# Edits to a nanobody against human SUSD2

The target is human Sushi domain-containing protein 2 (SUSD2).

Target sequence: RLASAFGDPHFVTFDGTNFTFNGRGEYVLLEAALTDLRVQARAQPGTMSNGTETRGTGLTAVAVQEGNSDVVEVRLANRTGGLEVLLNQEVLSFTEQSWMDLKGMFLSVAAGDRVSIMLASGAGLEVSVQGPFLSVSVLLPEKFLTHTHGLLGTLNNDPTDDFTLHSGRVLPPGTSPQELFLFGANWTVHNASSL

Starting nanobody, numbered sequentially like the target: EVQLVESGGGLVQPGGSLRLSCAASGFTFSSYAMSWVRQAPGKGLEWIGRIYSGGSTSYNPSLKSLVTISRDNSKNTLYLQMNSLRAEDTATYYCAKTRWTFTSGTLEYTFDYWGQGTTVTVSS

Predicted structure:
């Protein structure tokens, strides 16, 4: 099942719910206890070529870890306009290779503007450049059914509970933009949980 | 042609230390996970550990306190540091190119190429 985040930033949940959350900070896209999978993203204003900020926010970095895997962060490269990959907080070079066997994952880079990650669970992550921001896609195999939460929603074939807060409380369908902002802010990553 | 050449074996006293090397060629060393495996005389193969492309490691829990695996991707060389050696560590030590496959929803590691081995003898 596929979920995505792109643009300013616009989210499509695993169950097909669409929403926009124009937050600034670091957020949980996905947590799945089944495999201890964590996907987090940074949302911020983009930087235009003249050094000024974009009017809205979008994703500028995404990080993933599953269980005791290596930690991979993919972010916009400040100087080249493409993507930069960090492995356990150290920048990687792809001058001699386009893929790597990492602990708990397989990492592949295409043309400096697309990064693909396959996790040991079979979960997949694809990151590409979209204007001043990232486009992120997450693919989950069927075994994750009923095991997900975060901004990409619950994977249970029921979009009505995709706006589930940390507490377990569910915001109803037709939630106002102000209430959607509370949902997004509820999934803020704090320093102790940051990848 | 893939080649893996181990070196650094020899005679060492109990309690001693030894560092083994494995020179690799014929493939993009920096992309692959690599493993150390040993075989004591008359015994089966025992996996020691694996080092991944980025330097993270996984170890056989029974050996974790005795060994450290490292790599130097600029020299295409894999290392095994062994400390506090005992007679039971007498074995032929092999480096192996690790291959991962995703089978039945699970990541599995197998070995597709092996070196000739280097013999370590721990004896008074």
């Amino acid at each position: 099942r596929l979920a995505s985040a792109f643009g300013d930033p616009h989210f499509v949940t695993f169950d097909g719910t669409n929403f926009t959350f124009n937050g600034r900070g670091e957020y949980v896209l996905l947590e799945a206890a089944l495999t201890d999978l964590r996907v987090q993203a940074r949302a911020q204003p983009g930087t235009m070529s003249n050094g000024t900020e974009t009017r809205g926010t979008g994703l500028t970095a995404v990080a993933v870890q599953e269980g005791n895997s290596d930690v991979v962060e993919v972010r916009l490269a400040n100087r080249t306009g493409g993507l930069e990959v960090l492995l356990n907080q150290e920048v990687l070079s792809f001058t001699e290779q386009s893929w790597m066997d990492l602990k708990g994952m397989f990492l592949s880079v295409a043309a400096g503007d697309r990064v693909s990650i396959m996790l040991a669970s079979g979960a997949g992550l694809e990151v590409s450049v979209q204007g001043p921001f990232l486009s992120v896609s997450v693919l989950l195999p069927e075994k994750f059914l009923t095991h997900t939460h975060g901004l990409l929603g619950t994977l249970n074939n029921d979009p009505t509970d995709d706006f589930t807060l940390h507490s377990g409380r569910v915001l109803p369908p037709g939630t106002s933009p102000q209430e959607l902002f509370l949902f997004g802010a509820n999934w803020t990553v704090h320093n102790a949980s940051s990848l | 042609e893939v080649q893996l050449v181990e070196s650094g074996g020899g005679l060492v006293q109990p309690g001693g230390s030894l560092r083994l090397s494995c020179a690799a060629s014929g493939f993009t060393f920096s992309s692959y996970a690599m493993s150390w495996v040993r075989q004591a005389p008359g015994k089966g193969l025992e996996w020691i550990g694996r080092i991944y492309s980025g330097g993270s490691t996984s170890y056989n829990p029974s050996l974790k306190s005795l060994v450290t695996i490292s790599r130097d991707n600029s020299k295409n060389t894999l290392y095994l540091q062994m400390n506090s050696l005992r007679a039971e560590d007498t074995a032929t030590y092999y480096c192996a190119k690790t291959r991962w496959t995703f089978t039945s929803g699970t990541l599995e590691y197998t070995f597709d190429y092996w070196g000739q081995g280097t013999t370590v003898t721990v004896s008074s």

All structures and binding outcomes here come from computation rather than experiment.

## S58→Y and T98→G

Once S58→Y and T98→G are introduced, the binder is predicted to bind far more loosely. Originally, S58 in CDR2 grazes target K103, and T98 in CDR3 has no stable target contact. The candidate cannot be placed reliably on the target, so its contacts cannot show which edit is responsible. The starting design remains the baseline.

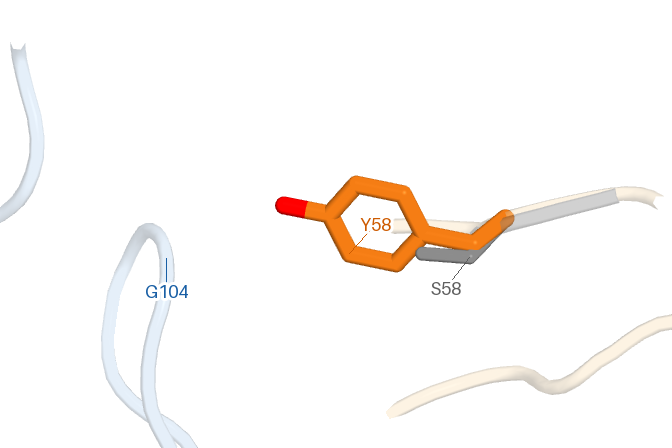
S58→Y near target G104, with the old binder overlaid on the new pose, the old side chain gray, the new one orange and the target blue. Here and below, any dashes link polar atoms that lie close in one sampled model; some don't hold up in repeat predictions, and the text doesn't count them.

## R50→V and T98→G

This pair is expected to leave the binder slightly less able to bind. Neither arginine nor valine at CDR2 position 50 steadily engages the target, and G98 only brushes target D101. Binder W100 gains a hydrogen bond to the target L102 backbone and packing against target G104, while binder F102 loses its packing against target G122. Because T98→G is shared with the previous candidate, the much larger loss there probably involves the bulky tyrosine at 58. Neither edit is kept.

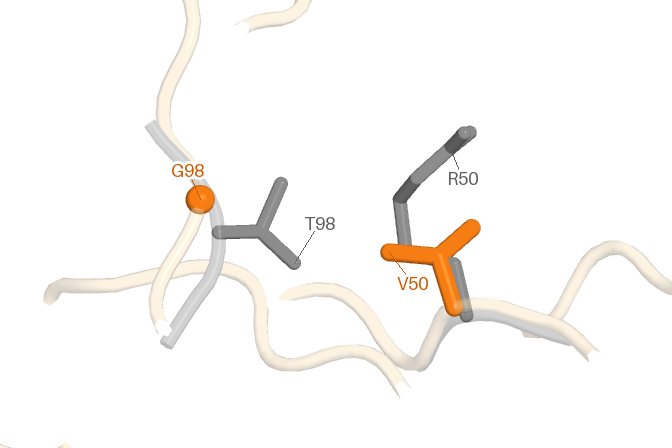
T98→G and R50→V, with no target residue close enough to be drawn.

## S30→Q and T106→L

The binder is modified through S30→Q and T106→L, and its predicted affinity holds about steady. In CDR1, Q30 trades the serine's hydrogen bond to target Q97 for glancing contact with target E96 and Q97. CDR3 position 106 skims target A120 with either side chain. Elsewhere, binder W100 gains packing against target M105 and the binder G105 backbone bonds to target K143, while binder F102 loses packing against target M118. These shifts may offset one another. The baseline stands.

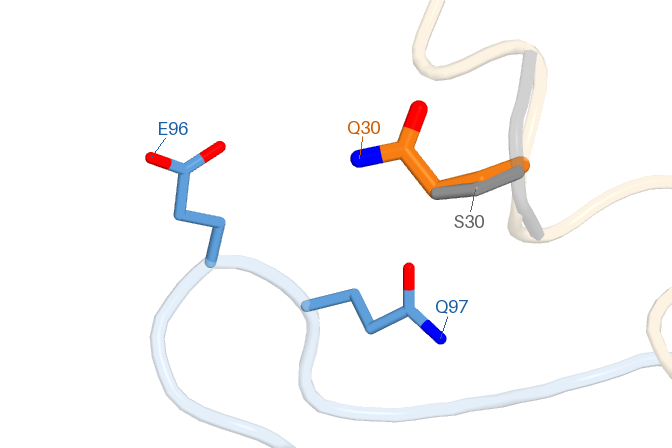
S30→Q beside target E96 and Q97.

## T28→Y and T98→G

This candidate shows slightly improved binding in the model. T28 in CDR1 hardly reaches target E96 and Q97, whereas the larger tyrosine rests against Q97, as binder S31 now does too. G98 again brushes target D101, and binder W100 again gains its contacts with target L102 and G104. That recurrence suggests glycine lets CDR3 settle differently, although neither edit is tested alone. Both enter the baseline.

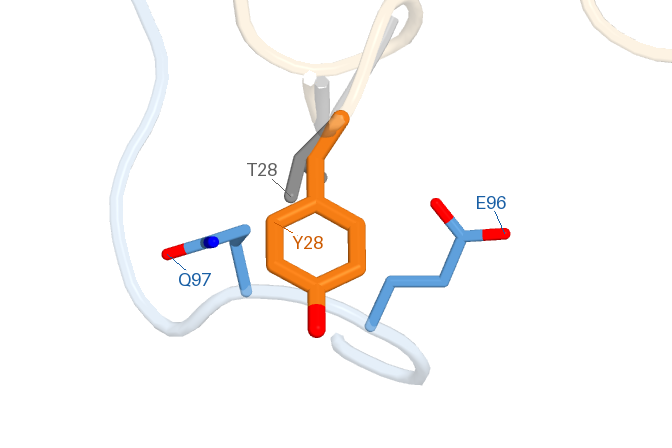
T28→Y beside target E96 and Q97.

## S30→N, S31→L, A33→I and L107→T

In silico, these four edits should lower affinity sharply. In the baseline, binder S30 and A33 make only light contacts, but S31 hydrogen-bonds to the backbones of target W99 and D101. Binder L107 lies against target M105, M118, L119 and A120, sharing a backbone hydrogen bond with A120.

No dependable pose emerges for the candidate. Bulkier residues may crowd CDR1 against the target strand, and a small, polar threonine may suit the hydrophobic patch poorly, but these effects cannot be separated. All four edits are dropped.

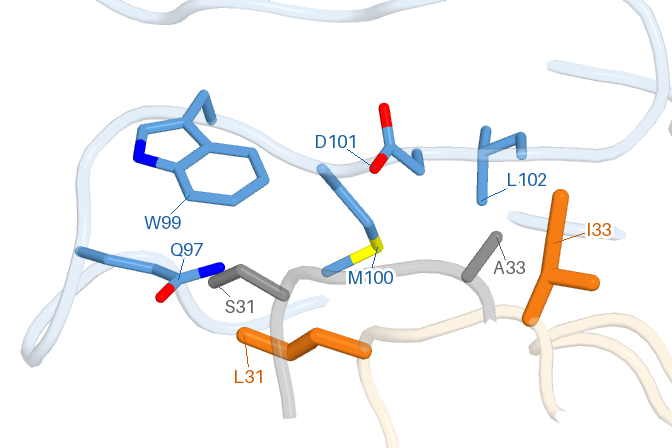
S31→L and A33→I with target Q97, W99, M100, D101 and L102.

## Y28→K, S30→R, S104→G and G105→N

Once these edits are made, the binder is predicted to bind more tightly. Where S30 only grazes target E96, the long, positively charged R30 forms a salt bridge with it and lies against target Q97. Binder positions 28 and 31 give up their packing against Q97, leaving K28 in light contact with E96. In CDR3, position 104 stays without a stable contact, and N105 skims target S121, G122 and P141. Charge pairing with the acidic target loop is a plausible explanation, though no edit is isolated. All four are carried forward.

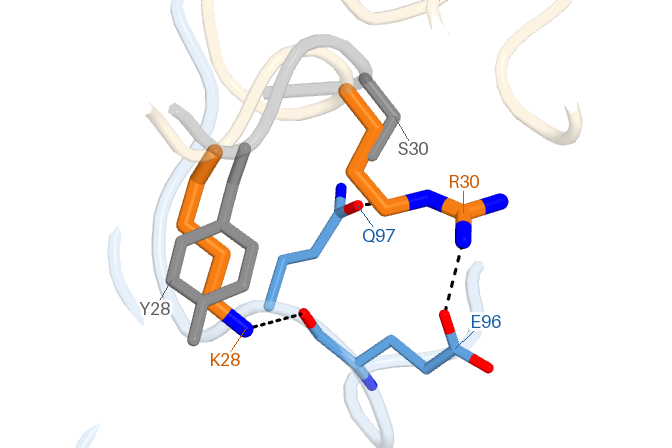
S30→R and Y28→K beside target E96 and Q97.

## F102→W

F102→W is expected to leave the binder about as able to bind as the baseline. The larger ring in CDR3 keeps the contact with target M118 and extends to target G122, while binder W100 adds packing against target A120. Phenylalanine apparently covers enough of this hydrophobic surface already, and it is retained.

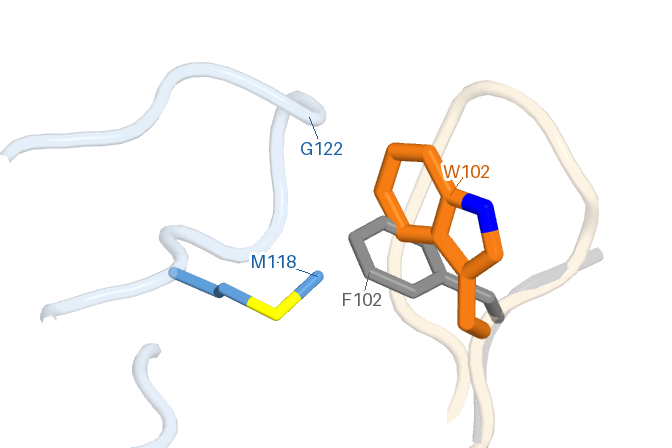
F102→W with target M118 and G122.

## S58→D and N105→G

The binder is modified through S58→D and N105→G, and its computed affinity hardly moves. D58 turns a marginal contact with target K103 into a salt bridge, and binder G105 keeps the same faint contacts as the asparagine. The new charge pair may only repay the cost of drawing both groups away from water. The baseline is unchanged.

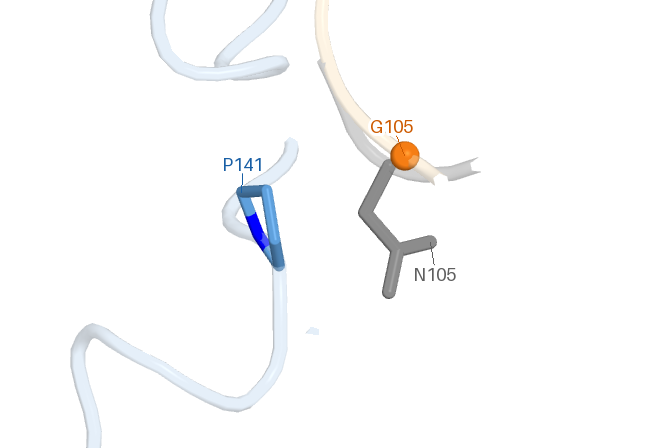
N105→G near target P141.

## S35→T, G104→S and N105→G

This candidate shows essentially unchanged binding in the model. Binder positions 35 and 104 have no lasting target contact before or after, and position 105 still skims target S121, G122 and P141. Restoring the starting residues at 104 and 105 has little apparent cost, which points to the CDR1 edits at 28 and 30 as the source of the earlier gain. The candidate is set aside.

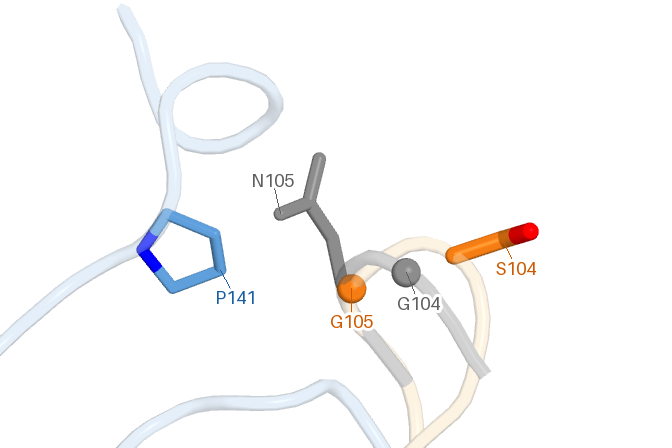
N105→G and G104→S near target P141.

## Y32→P

In silico, Y32→P should not appreciably alter affinity. Proline rests against target W99 as tyrosine does, and the backbone of neighboring binder A33 gains a hydrogen bond to target D101. A compact nonpolar ring seems able to replace the aromatic one against this tryptophan. The baseline keeps Y32.

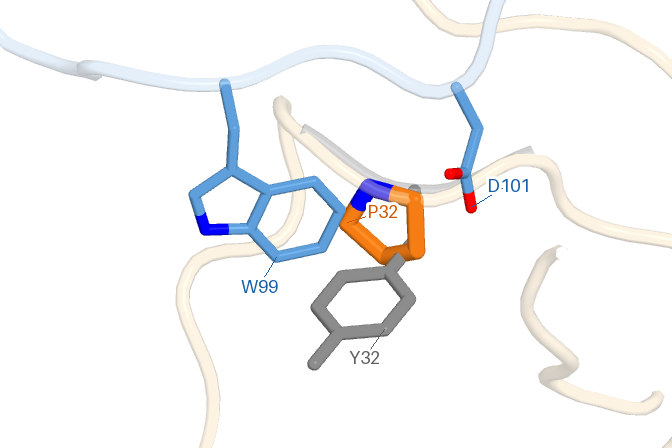
Y32→P with target W99 and D101.

## S58→D, W100→Y and N105→G

With these three edits in place, the binder is predicted to bind slightly more tightly. Binder W100 lies against target D101 and G104 and hydrogen-bonds to the target backbone at L102 and M105. Y100 instead lies against target D101, M105 and F106 and bonds to the backbone at L102 and G104. Binder D58 again pairs with target K103, and binder G105 stays peripheral. Binder A33 and S53 gain contacts with target D101, as does binder L107 with target F106.

Since S58→D and N105→G together are neutral on the same baseline, W100→Y probably makes the difference. Its hydroxyl can both donate and accept hydrogen bonds, which may suit the backbone of this target loop. All three edits join the baseline.

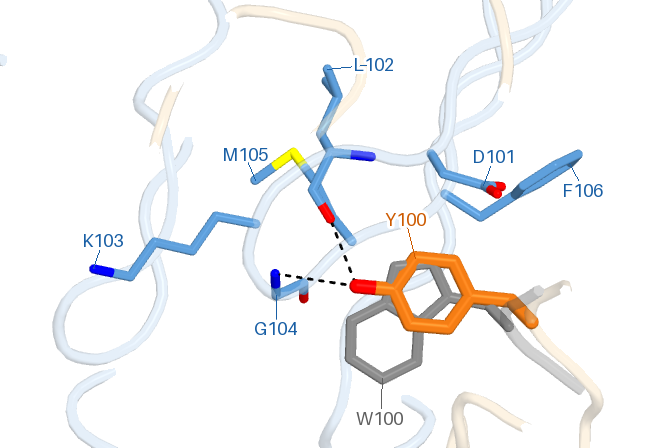
W100→Y with target residues D101 through F106.

## D58→S, F102→W and G104→S

These edits are expected to leave the binder roughly as able to bind as before. S58 gives up the salt bridge with target K103, W102 covers target M118 and G122 as phenylalanine does, and binder S104 finds no steady partner. This agrees with earlier signs that neither that salt bridge nor the larger ring adds much. None of the edits is kept.

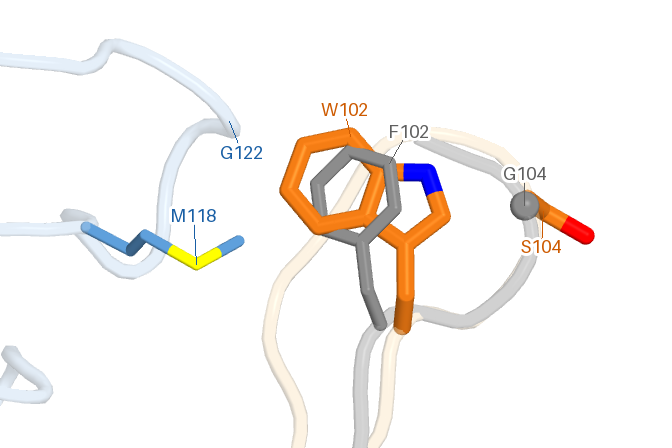
F102→W and G104→S with target M118 and G122.

## A33→R

The binder is modified through A33→R, and its predicted affinity falls. Arginine replaces the alanine's backbone hydrogen bond to target D101 with packing and a salt bridge. Binder Y100 now also bonds to D101 but loses its bonds to the target backbone at L102 and G104. Binder Y52 loses its packing against D101, while binder R30 gains a hydrogen bond to target Q97. The long side chain seems to disturb neighboring contacts worth more than the new charge pair. A33 stays.

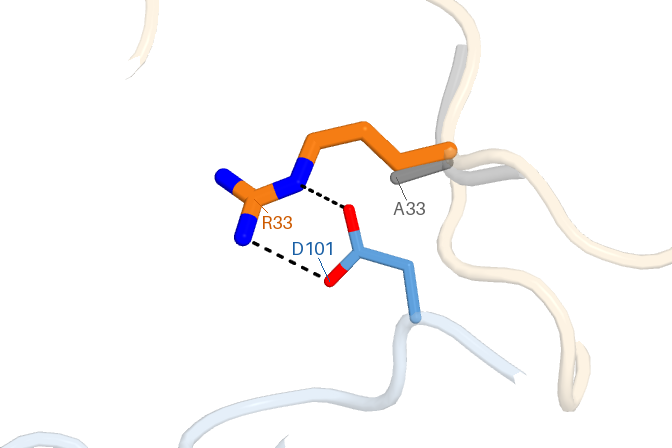
A33→R beside target D101.

## S31→M

The S31→M candidate shows about the same binding in the model. Methionine keeps the packing against target W99 and the backbone pairing with target D101, but lacks the serine's hydrogen bond to the W99 backbone. Binder Y109 gains a hydrogen bond to D101, while binder R30, A33 and S53 each lose a contact. Position 31 can evidently accept a larger, flexible side chain, so its size alone is unlikely to explain the loss in the candidate containing S31→L. The baseline keeps serine.

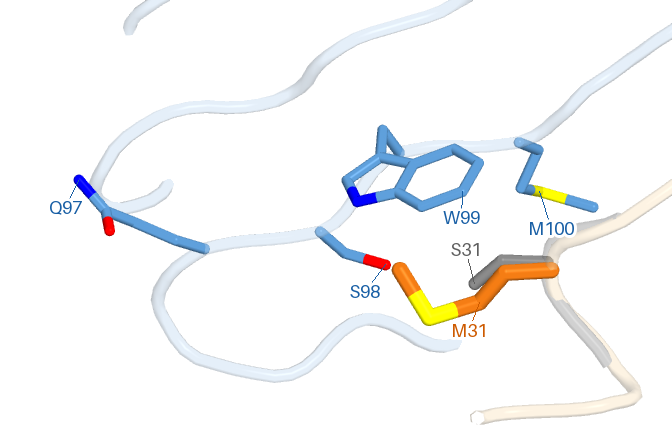
S31→M with target Q97, S98, W99 and M100.

## The resulting design

The best design comes from the S58→D, W100→Y and N105→G candidate. Relative to the start, it carries T28→K, S30→R, S58→D, T98→G, W100→Y and S104→G. It is predicted to bind far better than the starting nanobody, with a confidently modelled interface.

Final sequence: EVQLVESGGGLVQPGGSLRLSCAASGFKFRSYAMSWVRQAPGKGLEWIGRIYSGGSTDYNPSLKSLVTISRDNSKNTLYLQMNSLRAEDTATYYCAKGRYTFTGGTLEYTFDYWGQGTTVTVSS

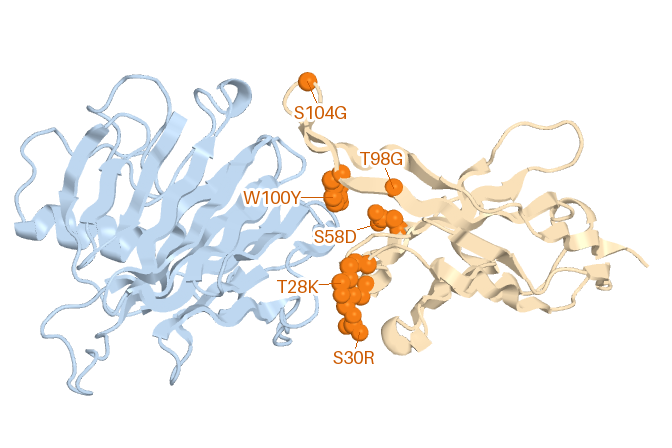
The whole final complex, with the target pale blue, the binder pale orange and side chains that differ from the start as orange spheres.

## What the predictions favor

The predictions favor a binder that follows the target from W99 to K103. Binder S31 and S53 pair with the backbone of target D101, binder Y32 covers target W99, and binder Y52 lies along target D101 to K103. Binder S56 adds a hydrogen bond to target D70. Near target E96 and Q97, long basic side chains at binder positions 28 and 30 are favored as a pair, although R30 ends up packing there without its salt bridge.

In CDR3, the favored arrangement is glycine at 98, an aromatic residue at 100 that bonds to the target backbone, with tyrosine slightly ahead of tryptophan, and hydrophobic residues at 102 and 107 over the patch around target M118. Either phenylalanine or tryptophan serves at 102, and the exchanges tried at binder positions 104 to 106 seem to matter little.

The predictions argue for keeping binder position 33 small. More tentatively, since the evidence comes from combined edits, they argue against a bulky ring at 58 or a small polar residue at 107. An added salt bridge is not reliably a gain, especially if it costs binder Y100 its hydrogen bonds to the target backbone.